A site that sets an arginine directly beside a phenylalanine asks two things of a binder: it must accommodate a charge that is costly to remove from water, and it must cover the nonpolar surface next to it. Such a site, formed from helices and loops of a cystatin domain-containing protein, was the target of an antibody Fv. All judgements of binding rested on the assessment of predicted interfaces, so structures and outcomes alike were computed rather than measured.

The target sequence was: MVFLHFLVVLFAAAQGASGSDSIEATVISNQAYDPSMNDNHLQVFKNLLNDYIKTKKMSFKKNQVQEKVINVGGKFSLFYTLTNFDCNGFIDFAREGKSNARFVKTIKVKCGGKPETTIN

The starting design was: VH: QVHLQQSGAELMKPGASVKISCKATGYNFLLQDIEWVKQRPGHGLEWLGEIVPAFGTAHYNEKFKGKATFTTDTSSNTAYMQLSSLTSEDSAVYYCSRLKNEYGLDYWGQGTSVTVSS VL: DIVMTQATPSIPVTPGESVSISCRSNKSLLDSNGNNLLYWFLQRPGQSPRLLIFRASNRYSGVPDRFSGSGSGTAFTLRISRVEAADVGIYFCLQRLQPPYTFGAGTKLELK

Structure prediction before any mutation:
């Protein structure tokens, strides 16, 4: 957090673009939605996502991200709400993440007011 | 890069079980599926099924349910296939392969020969 | 189950010649997104299979452009222009439309 506060001051002008949009993202997996397994699957996914974030040298403030397990067509899926994050930067991040993770079937991204982007 | 190293050849007795390993290097083992394929002379190639290492979930060709069991050890980036109740019909070369999204089976292990004598 | 048929078990060739290898399915391999889920592999003598073509017509990375795939639905062709000694081996097609995923019996390419 101390490091993050320092970076926020230095990036104020640059992050004006990165903090402009509200983002909703739905990550649809190839795993079945199963209440008896959902907590385990969530933990596995969170660990892998955190590792991916580290490889991109990105940081997310905890109060900028909400995460919810949902059922999409019988599939274990995650719904994210992100605030003060760059839409195009997030879409690029999501495309690369999807292309490198076989268990991710589809990512749907909606950035305030804009048409939804579907990543297959 | 990407490499799948399989365990060595096995000479087995009927009724025994055997466990074949497939060690993955050069990519993130948790992000891609591992599939298993059987090759017998005169019977071609047969898909046995797949495992998703991140979640430990396996899907089998119905023909091989009860015969083959897939597991992984994520700490050593290794997939395993166990064959139970061996018969002469199980004598084959067995391959592991990486399933990557649109490309399919893009990297294969070198194969493991299993011979069931009798 | 989807049956994959490679009607020709062996093709003798002279280096520099062009050849075509046929693969047919008893069911269309076209998915709801318009992709043909058909894949071509080469197994060289003493080696494991190697991916050549994915989704009927796309060359995998590192595959020479003298290999090309074509076809749709139930009929598919792998074409090899200017065959080289390194192309000797057995060519398999694979469908991935629905489990169980099934291979053709293979077509062996041999130098005369």
């Amino acid at each position: 957090m101390v490091f993050l506060h320092f970076l926020v001051v230095l990036f104020a002008a640059a992050q004006g673009a990165s903090g402009s949009d509200s983002i909703e993202a739905t990550v649809i997996s190839n795993q079945a939605y199963d209440p008896s397994m959902n907590d385990n699957h969530l933990q596995v996914f969170k660990n892998l996502l955190n590792d991916y974030i580290k490889t991109k040298k990105m940081s997310f403030k905890k109060n900028q991200v909400q995460e919810k397990v949902i059922n999409v067509g019988g599939k274990f899926s995650l719904f994210y709400t992100l605030t003060n994050f760059d839409c195009n930067g997030f879409i690029d991040f999501a495309r690369e993440g999807k292309s490198n993770a076989r268990f991710v079937k589809t990512i749907k991204v909606k950035c305030g007011g804009k048409p939804e982007t579907t990543i297959n | 890069q990407v490499h799948l190293q399989q365990s060595g050849a096995e000479l087995m007795k009927p009724g025994a079980s055997v466990k074949i390993s497939c060690k993955a290097t050069g990519y993130n083992f948790l992000l891609q599926d591992i599939e298993w394929v059987k090759q017998r002379p005169g019977h071609g190639l047969e898909w046995l099924g797949e495992i998703v290492p991140a979640f430990g979930t396996a899907h089998y060709n119905e023909k091989f349910k009860g015969k083959a069991t897939f597991t992984t050890d994520t700490s050593s980036n290794t997939a395993y296939m166990q064959l139970s109740s061996l018969t002469s019909e199980d004598s084959a070369v067995y391959y592991c392969s990486r399933l990557k999204n649109e490309y399919g089976l893009d990297y294969w292990g070198q194969g493991t020969s299993v011979t069931v004598s009798s | 189950d989807i049956v994959m048929t490679q009607a020709t078990p062996s093709i003798p060739v002279t280096p520099g010649e062009s050849v075509s290898i046929s693969c047919r399915s008893n069911k269309s391999l076209l998915d709801s997104n318009g992709n043909n889920l058909l894949y071509w592999f080469l197994q060289r003598p003493g080696q494991s299979p190697r991916l050549l073509i994915f989704r009927a017509s796309n060359r995998y990375s590192g595959v020479p452009d003298r290999f090309s795939g074509s076809g749709s639905g139930t009929a598919f062709t792998l074409r090899i222009s200017r065959v080289e000694a390194a192309d000797v081996g057995i060519y398999f097609c694979l469908q991935r439309l629905q489990p169980p995923y099934t291979f053709g019996a293979g077509t062996k390419l041999e130098l005369k």

Numbering ran sequentially along each chain, and residues without a VH or VL label belonged to the target. Initially, VH Asp33 formed a salt bridge with Arg102, VH Leu99 packed against it, and VL Arg96 placed a like charge nearby. VH Leu31 and Ala54 met Phe103, while VH Phe55 spanned Gln31, His41, Val44 and Phe103. Each variant was built on the best design so far, termed the parent.

Substituting VH leucine 31 to arginine, glutamine 32 to leucine, aspartate 33 to isoleucine and leucine 99 to threonine was expected to weaken binding greatly. No reliable complex emerged. Removing the salt-bridge partner of Arg102 while adding a positive charge beside it was a plausible cause.

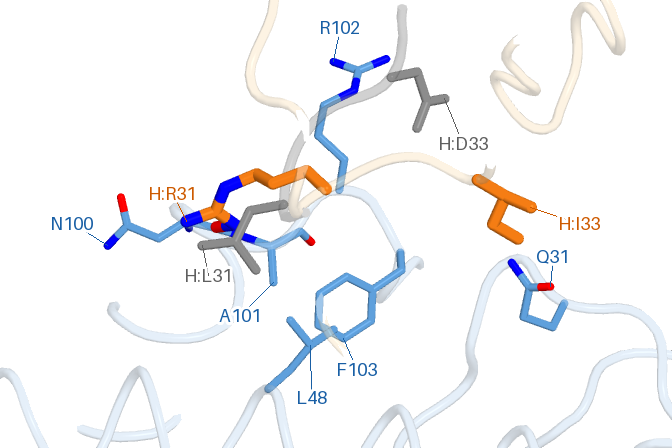
VH leucine 31 to arginine and aspartate 33 to isoleucine near Arg102 and Phe103, with old side chains gray, new ones orange and target residues blue. In every panel, a dashed line is a polar contact in that particular model; the text counts only contacts that most of the models share.

A variant carrying VH lysine 100 to glutamate, VH glutamate 102 to isoleucine and VL asparagine 33 to aspartate was predicted to bind more tightly than the parent, and replaced it. VH Lys100 had brushed Ser99 and Asn100, whereas the glutamate brushed only Ser99. VL Asp33 just reached Asn120, and VH position 102 made no lasting contact either way. These contacts explained little, although the charge reversal may have suited the surroundings of Arg102.

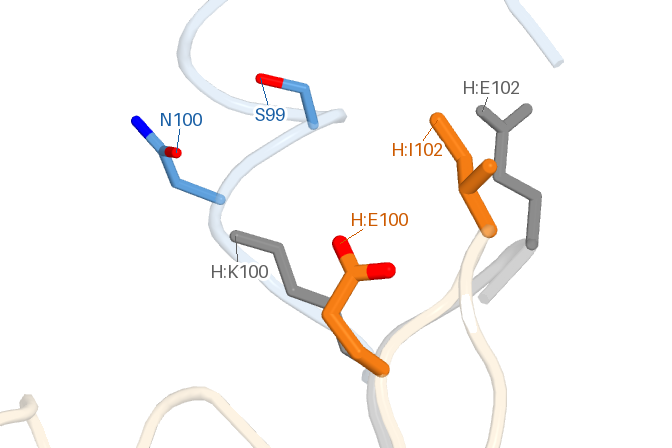
VH lysine 100 to glutamate and glutamate 102 to isoleucine, with target Ser99 and Asn100.

Under VH aspartate 33 to glycine, alanine 54 to tyrosine and leucine 99 to tyrosine, predicted affinity fell steeply. The Fv could not be placed with confidence. Glycine offered Arg102 no counter-charge, and the tyrosines may have crowded Phe103 and Arg102.

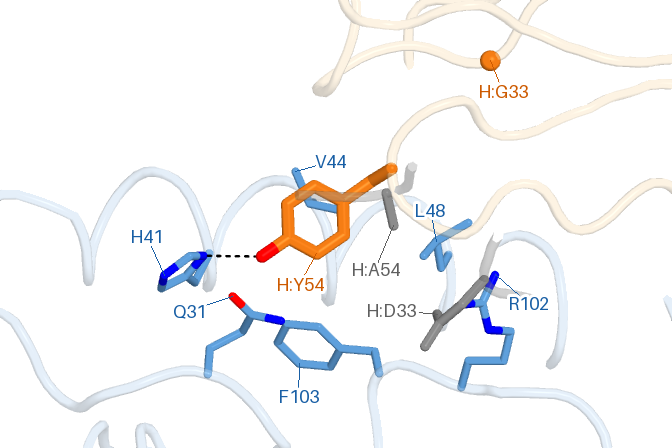
VH alanine 54 to tyrosine and aspartate 33 to glycine, with target Arg102 and Phe103.

When VH leucine 31 to methionine, glutamine 32 to asparagine, threonine 57 to valine and leucine 99 to arginine were assessed, modelled binding was far weaker than the parent's. The pose was unresolved. Valine lacked the hydroxyl that had presumably bonded to Gln31, and the new arginine may have repelled Arg102.

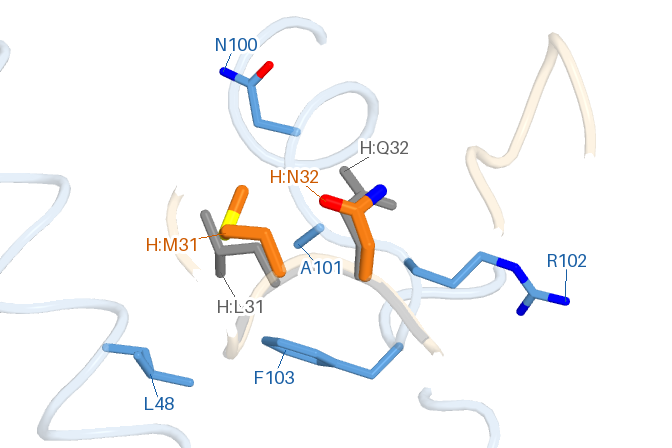
VH leucine 31 to methionine and glutamine 32 to asparagine, overlaid on the parent's pose near target Asn100 and Phe103.

Changing VH glutamine 32 to leucine, leucine 99 to aspartate and asparagine 101 to serine was expected to leave binding about as it was, and the parent was kept. VH Asp99 retained packing on Arg102 and added a salt bridge, but VH Ser101 gave up the asparagine's hydrogen bond and packing there. Gain and loss may have cancelled. VH position 32 remained in only light contact.

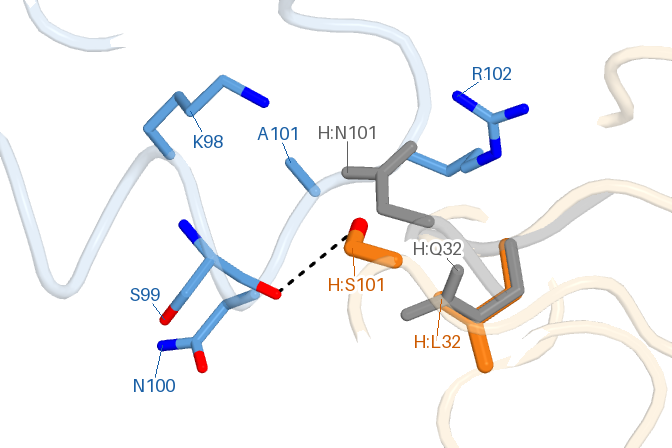
VH asparagine 101 to serine and glutamine 32 to leucine, with target Asn100 and Arg102.

The variant with VH leucine 99 to serine, VL tyrosine 60 to histidine and VL arginine 96 to glutamate was predicted to bind much like the parent, and was not adopted. VH Ser99 hydrogen-bonded to Arg102, the nearby like charge disappeared, and VL Asp33 bonded to Asn120. Against this, VH Asn101 lost its hold on Arg102. VL position 60 stayed outside the interface.

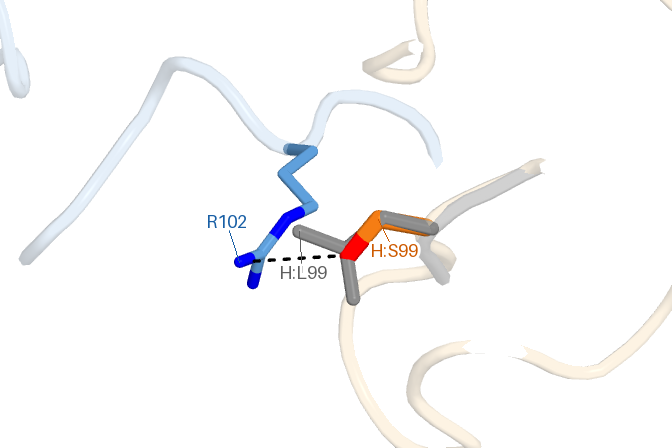
VH leucine 99 to serine beside target Arg102.

With VH valine 52 to isoleucine, leucine 99 to asparagine and asparagine 101 to glycine, computed affinity dropped sharply. No dependable pose remained. VH positions 99 and 101 had both engaged Arg102, but they had already tolerated joint replacement, so the contacts left this result unexplained.

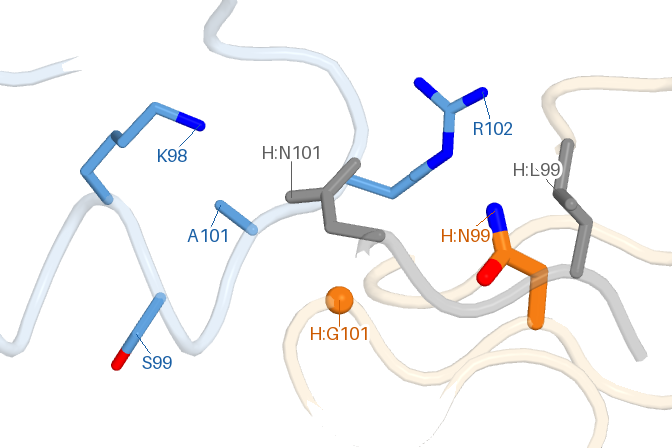
VH asparagine 101 to glycine and leucine 99 to asparagine, with target Arg102.

Assessment of VH aspartate 33 to asparagine, phenylalanine 55 to isoleucine, threonine 57 to asparagine and leucine 99 to aspartate predicted much weaker binding than the parent's. The complex was poorly defined. Both the original counter-charge for Arg102 and the ring covering His41, Val44 and Phe103 were gone, and an aspartate at VH 99 did not rescue the combination.

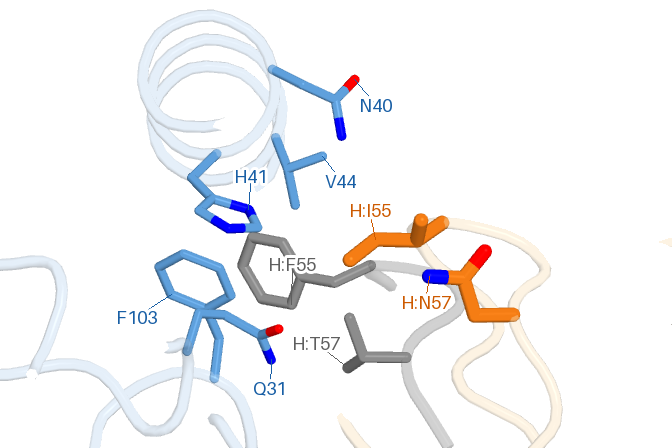
VH phenylalanine 55 to isoleucine and threonine 57 to asparagine, with target Gln31, His41 and Val44.

Together, VH phenylalanine 55 to valine, threonine 57 to asparagine and asparagine 101 to tryptophan, with VL aspartate 33 to histidine, were expected to impair binding severely. No convincing arrangement was found. Valine was probably too short to cover the ring's patch, and tryptophan may have fitted poorly beside Arg102.

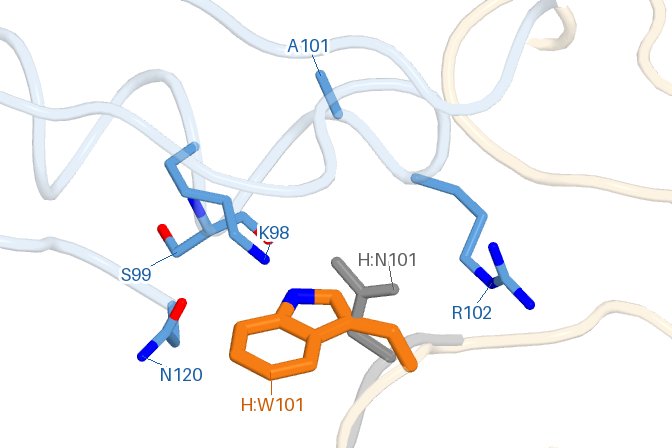
VH asparagine 101 to tryptophan, overlaid on the parent's pose near target Ala101 and Arg102.

The variant bearing VH leucine 30 to alanine, VH valine 52 to threonine and VL arginine 96 to lysine was predicted to bind more weakly than the parent. VH Ala30 only grazed Leu48, where leucine had packed, and VL Lys96 preserved the like charge near Arg102. VH Thr52 settled against Phe103, VH Leu31 reached Leu48 and VL Asp33 bonded to Asn120, but the lost leucine may have outweighed these gains.

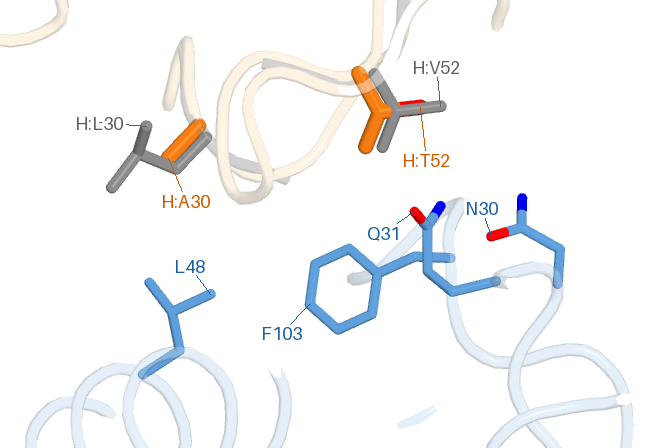
VH valine 52 to threonine and leucine 30 to alanine, with target Leu48 and Phe103.

Under VH glutamine 32 to tyrosine, valine 52 to threonine, alanine 54 to aspartate and asparagine 101 to glutamate, modelled affinity declined greatly. The Fv's position became uncertain. The alanine had rested on Phe103, where burying a carboxylate would probably be costly.

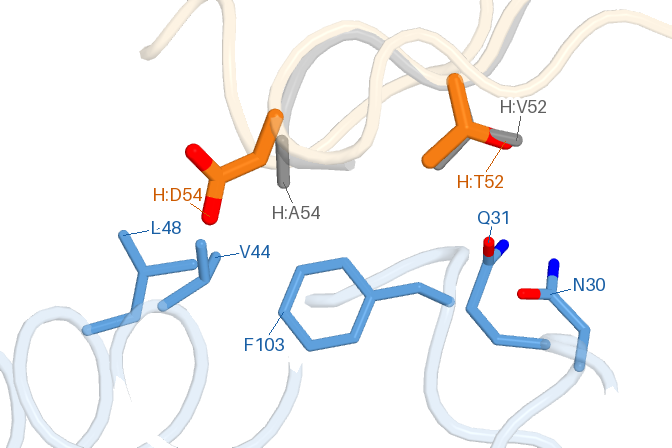
VH alanine 54 to aspartate and valine 52 to threonine, overlaid on the parent's pose near target Phe103.

Evaluated together, VH valine 52 to histidine, alanine 54 to tyrosine and threonine 57 to phenylalanine gave far weaker predicted binding than the parent. No trustworthy pose resulted. The rings may have overfilled the space beside Gln31 and Phe103, while sacrificing the threonine's hydrogen bond.

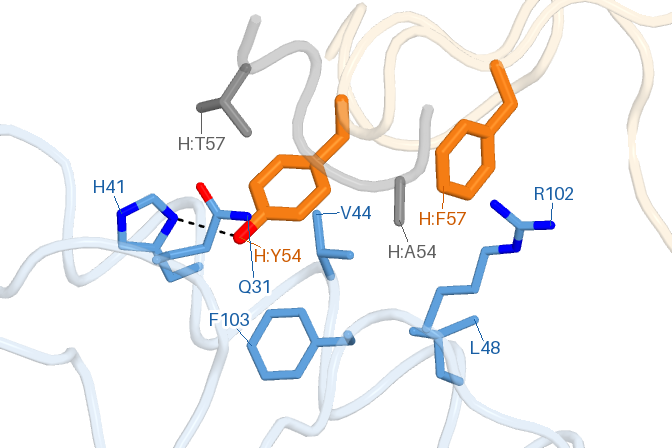
VH alanine 54 to tyrosine and threonine 57 to phenylalanine, with target Gln31 and Phe103.

Substituting VH leucine 31 to phenylalanine, glutamine 32 to histidine, glutamate 50 to tryptophan and phenylalanine 55 to threonine was expected to weaken binding drastically. The complex could not be modelled reliably, perhaps because two principal packing partners of Phe103 changed shape at once.

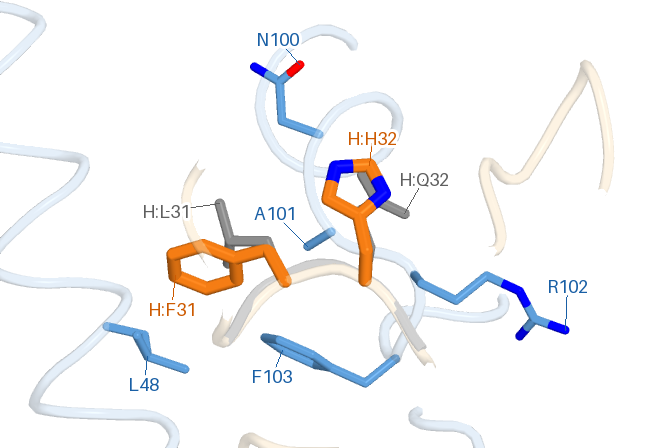
VH leucine 31 to phenylalanine and glutamine 32 to histidine, overlaid on the parent's pose near target Asn100 and Phe103.

The variant combining VH glutamate 50 to methionine, valine 52 to threonine and asparagine 101 to serine with VL asparagine 36 to serine was predicted to bind more tightly, and became the parent. VH Met50 and Thr52 touched the target only lightly, like their predecessors, and VL Ser36 made no lasting contact. VH Ser101 surrendered the hydrogen bond and packing with Arg102. These contacts did not account for the gain.

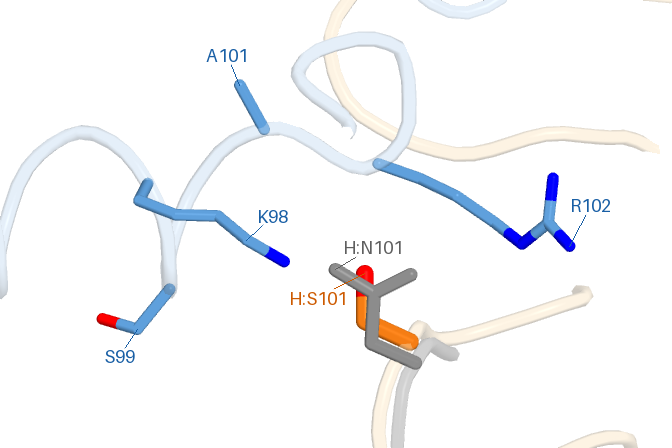
VH asparagine 101 to serine, with target Ala101 and Arg102.

Under VH glutamine 32 to phenylalanine, VH leucine 99 to glycine and VL proline 99 to tyrosine, predicted affinity fell far below that of the new parent. The glutamine's hydrogen bond to the Asn100 backbone and the leucine's packing on Arg102 disappeared, and all three new residues merely skimmed Arg102. VH Leu31 also lost its packing on Ala101, and VH Ala54 on Phe103, suggesting a wider loosening.

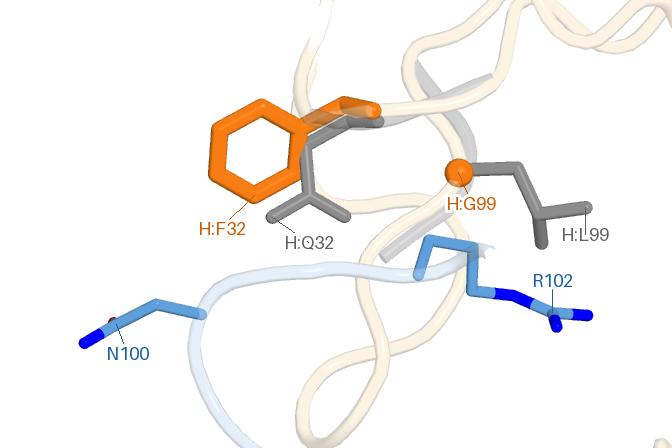
VH glutamine 32 to phenylalanine and leucine 99 to glycine, with target Asn100 and Arg102.

When VH leucine 30 to tyrosine, glutamine 32 to tryptophan, threonine 52 to serine and phenylalanine 55 to asparagine were assessed, computed binding was much weaker than the parent's. No clear binding mode appeared. A small polar amide was probably a poor replacement for the ring against Val44 and Phe103.

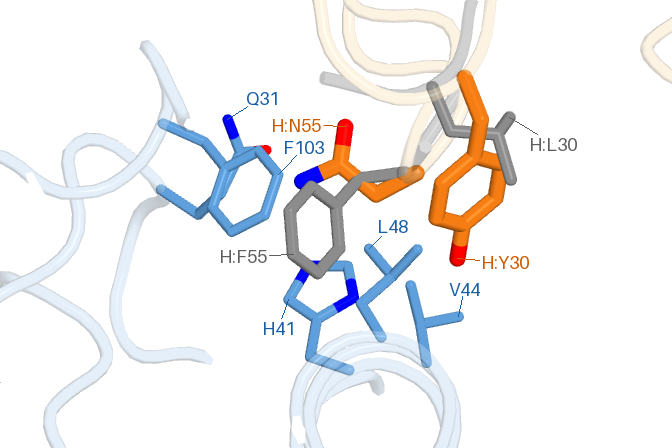
VH phenylalanine 55 to asparagine and leucine 30 to tyrosine, overlaid on the parent's pose near target Val44, Leu48 and Phe103.

Changing VH glutamine 32 to leucine, aspartate 33 to isoleucine and glutamate 100 to phenylalanine was expected to weaken binding greatly. The pose was again indeterminate. Since leucine at VH 32 had been tolerated in another combination, removing two acids from around Arg102 seemed the likelier cause.

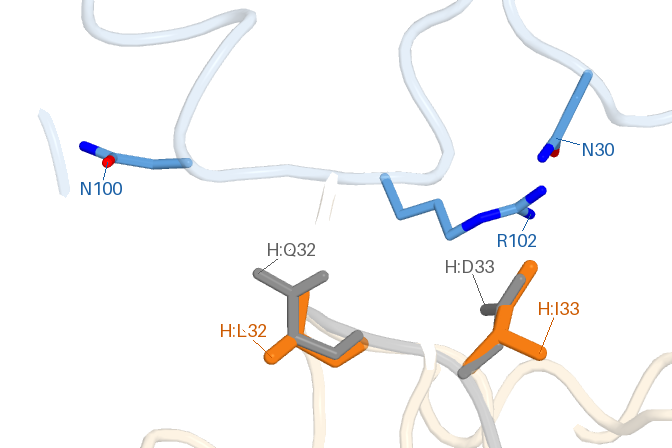
VH aspartate 33 to isoleucine and glutamine 32 to leucine, overlaid on the parent's pose near target Asn100 and Arg102.

The best design overall carried VH Met50, Thr52, Glu100, Ser101 and Ile102, with VL Asp33 and Ser36. It was predicted to bind better than the starting design, through an interface modelled with moderate confidence.

Its sequence was: VH: QVHLQQSGAELMKPGASVKISCKATGYNFLLQDIEWVKQRPGHGLEWLGMITPAFGTAHYNEKFKGKATFTTDTSSNTAYMQLSSLTSEDSAVYYCSRLESIYGLDYWGQGTSVTVSS VL: DIVMTQATPSIPVTPGESVSISCRSNKSLLDSDGNSLLYWFLQRPGQSPRLLIFRASNRYSGVPDRFSGSGSGTAFTLRISRVEAADVGIYFCLQRLQPPYTFGAGTKLELK

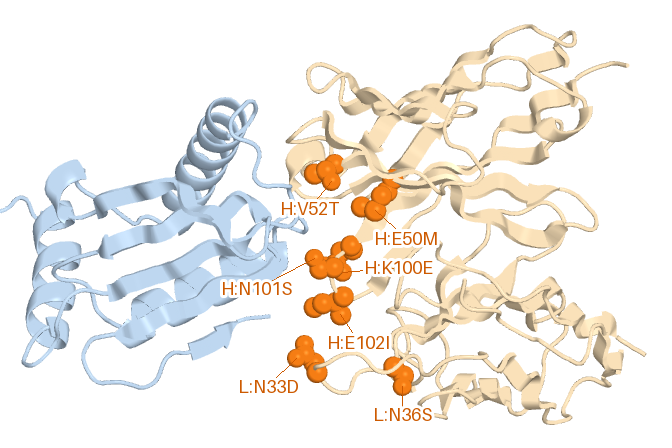
The final complex, with the target pale blue, the binder pale orange and side chains differing from the start as orange spheres.

The predictions favored a binder that paired Arg102 with an aspartate at VH 33 and covered the adjoining nonpolar surface with an aromatic ring at VH 55, a small alanine at VH 54 and leucines at VH 30 and 31. Hydrogen bonds completed this core, from the VH Leu31 backbone to that of Arg102, VH Gln32 to the Asn100 backbone, and VH Thr57 to Gln31. VH 99 accepted leucine or, in some combinations, aspartate or serine against Arg102. The predicted gains came from sets of mostly peripheral substitutions that left the core intact. Because no substitution was tested alone, individual roles remained inferences, but the predictions consistently disfavored variants that removed the acid at VH 33 or the ring at VH 55, brought bulk or charge to VH 54, or replaced VH Leu31 or Thr57.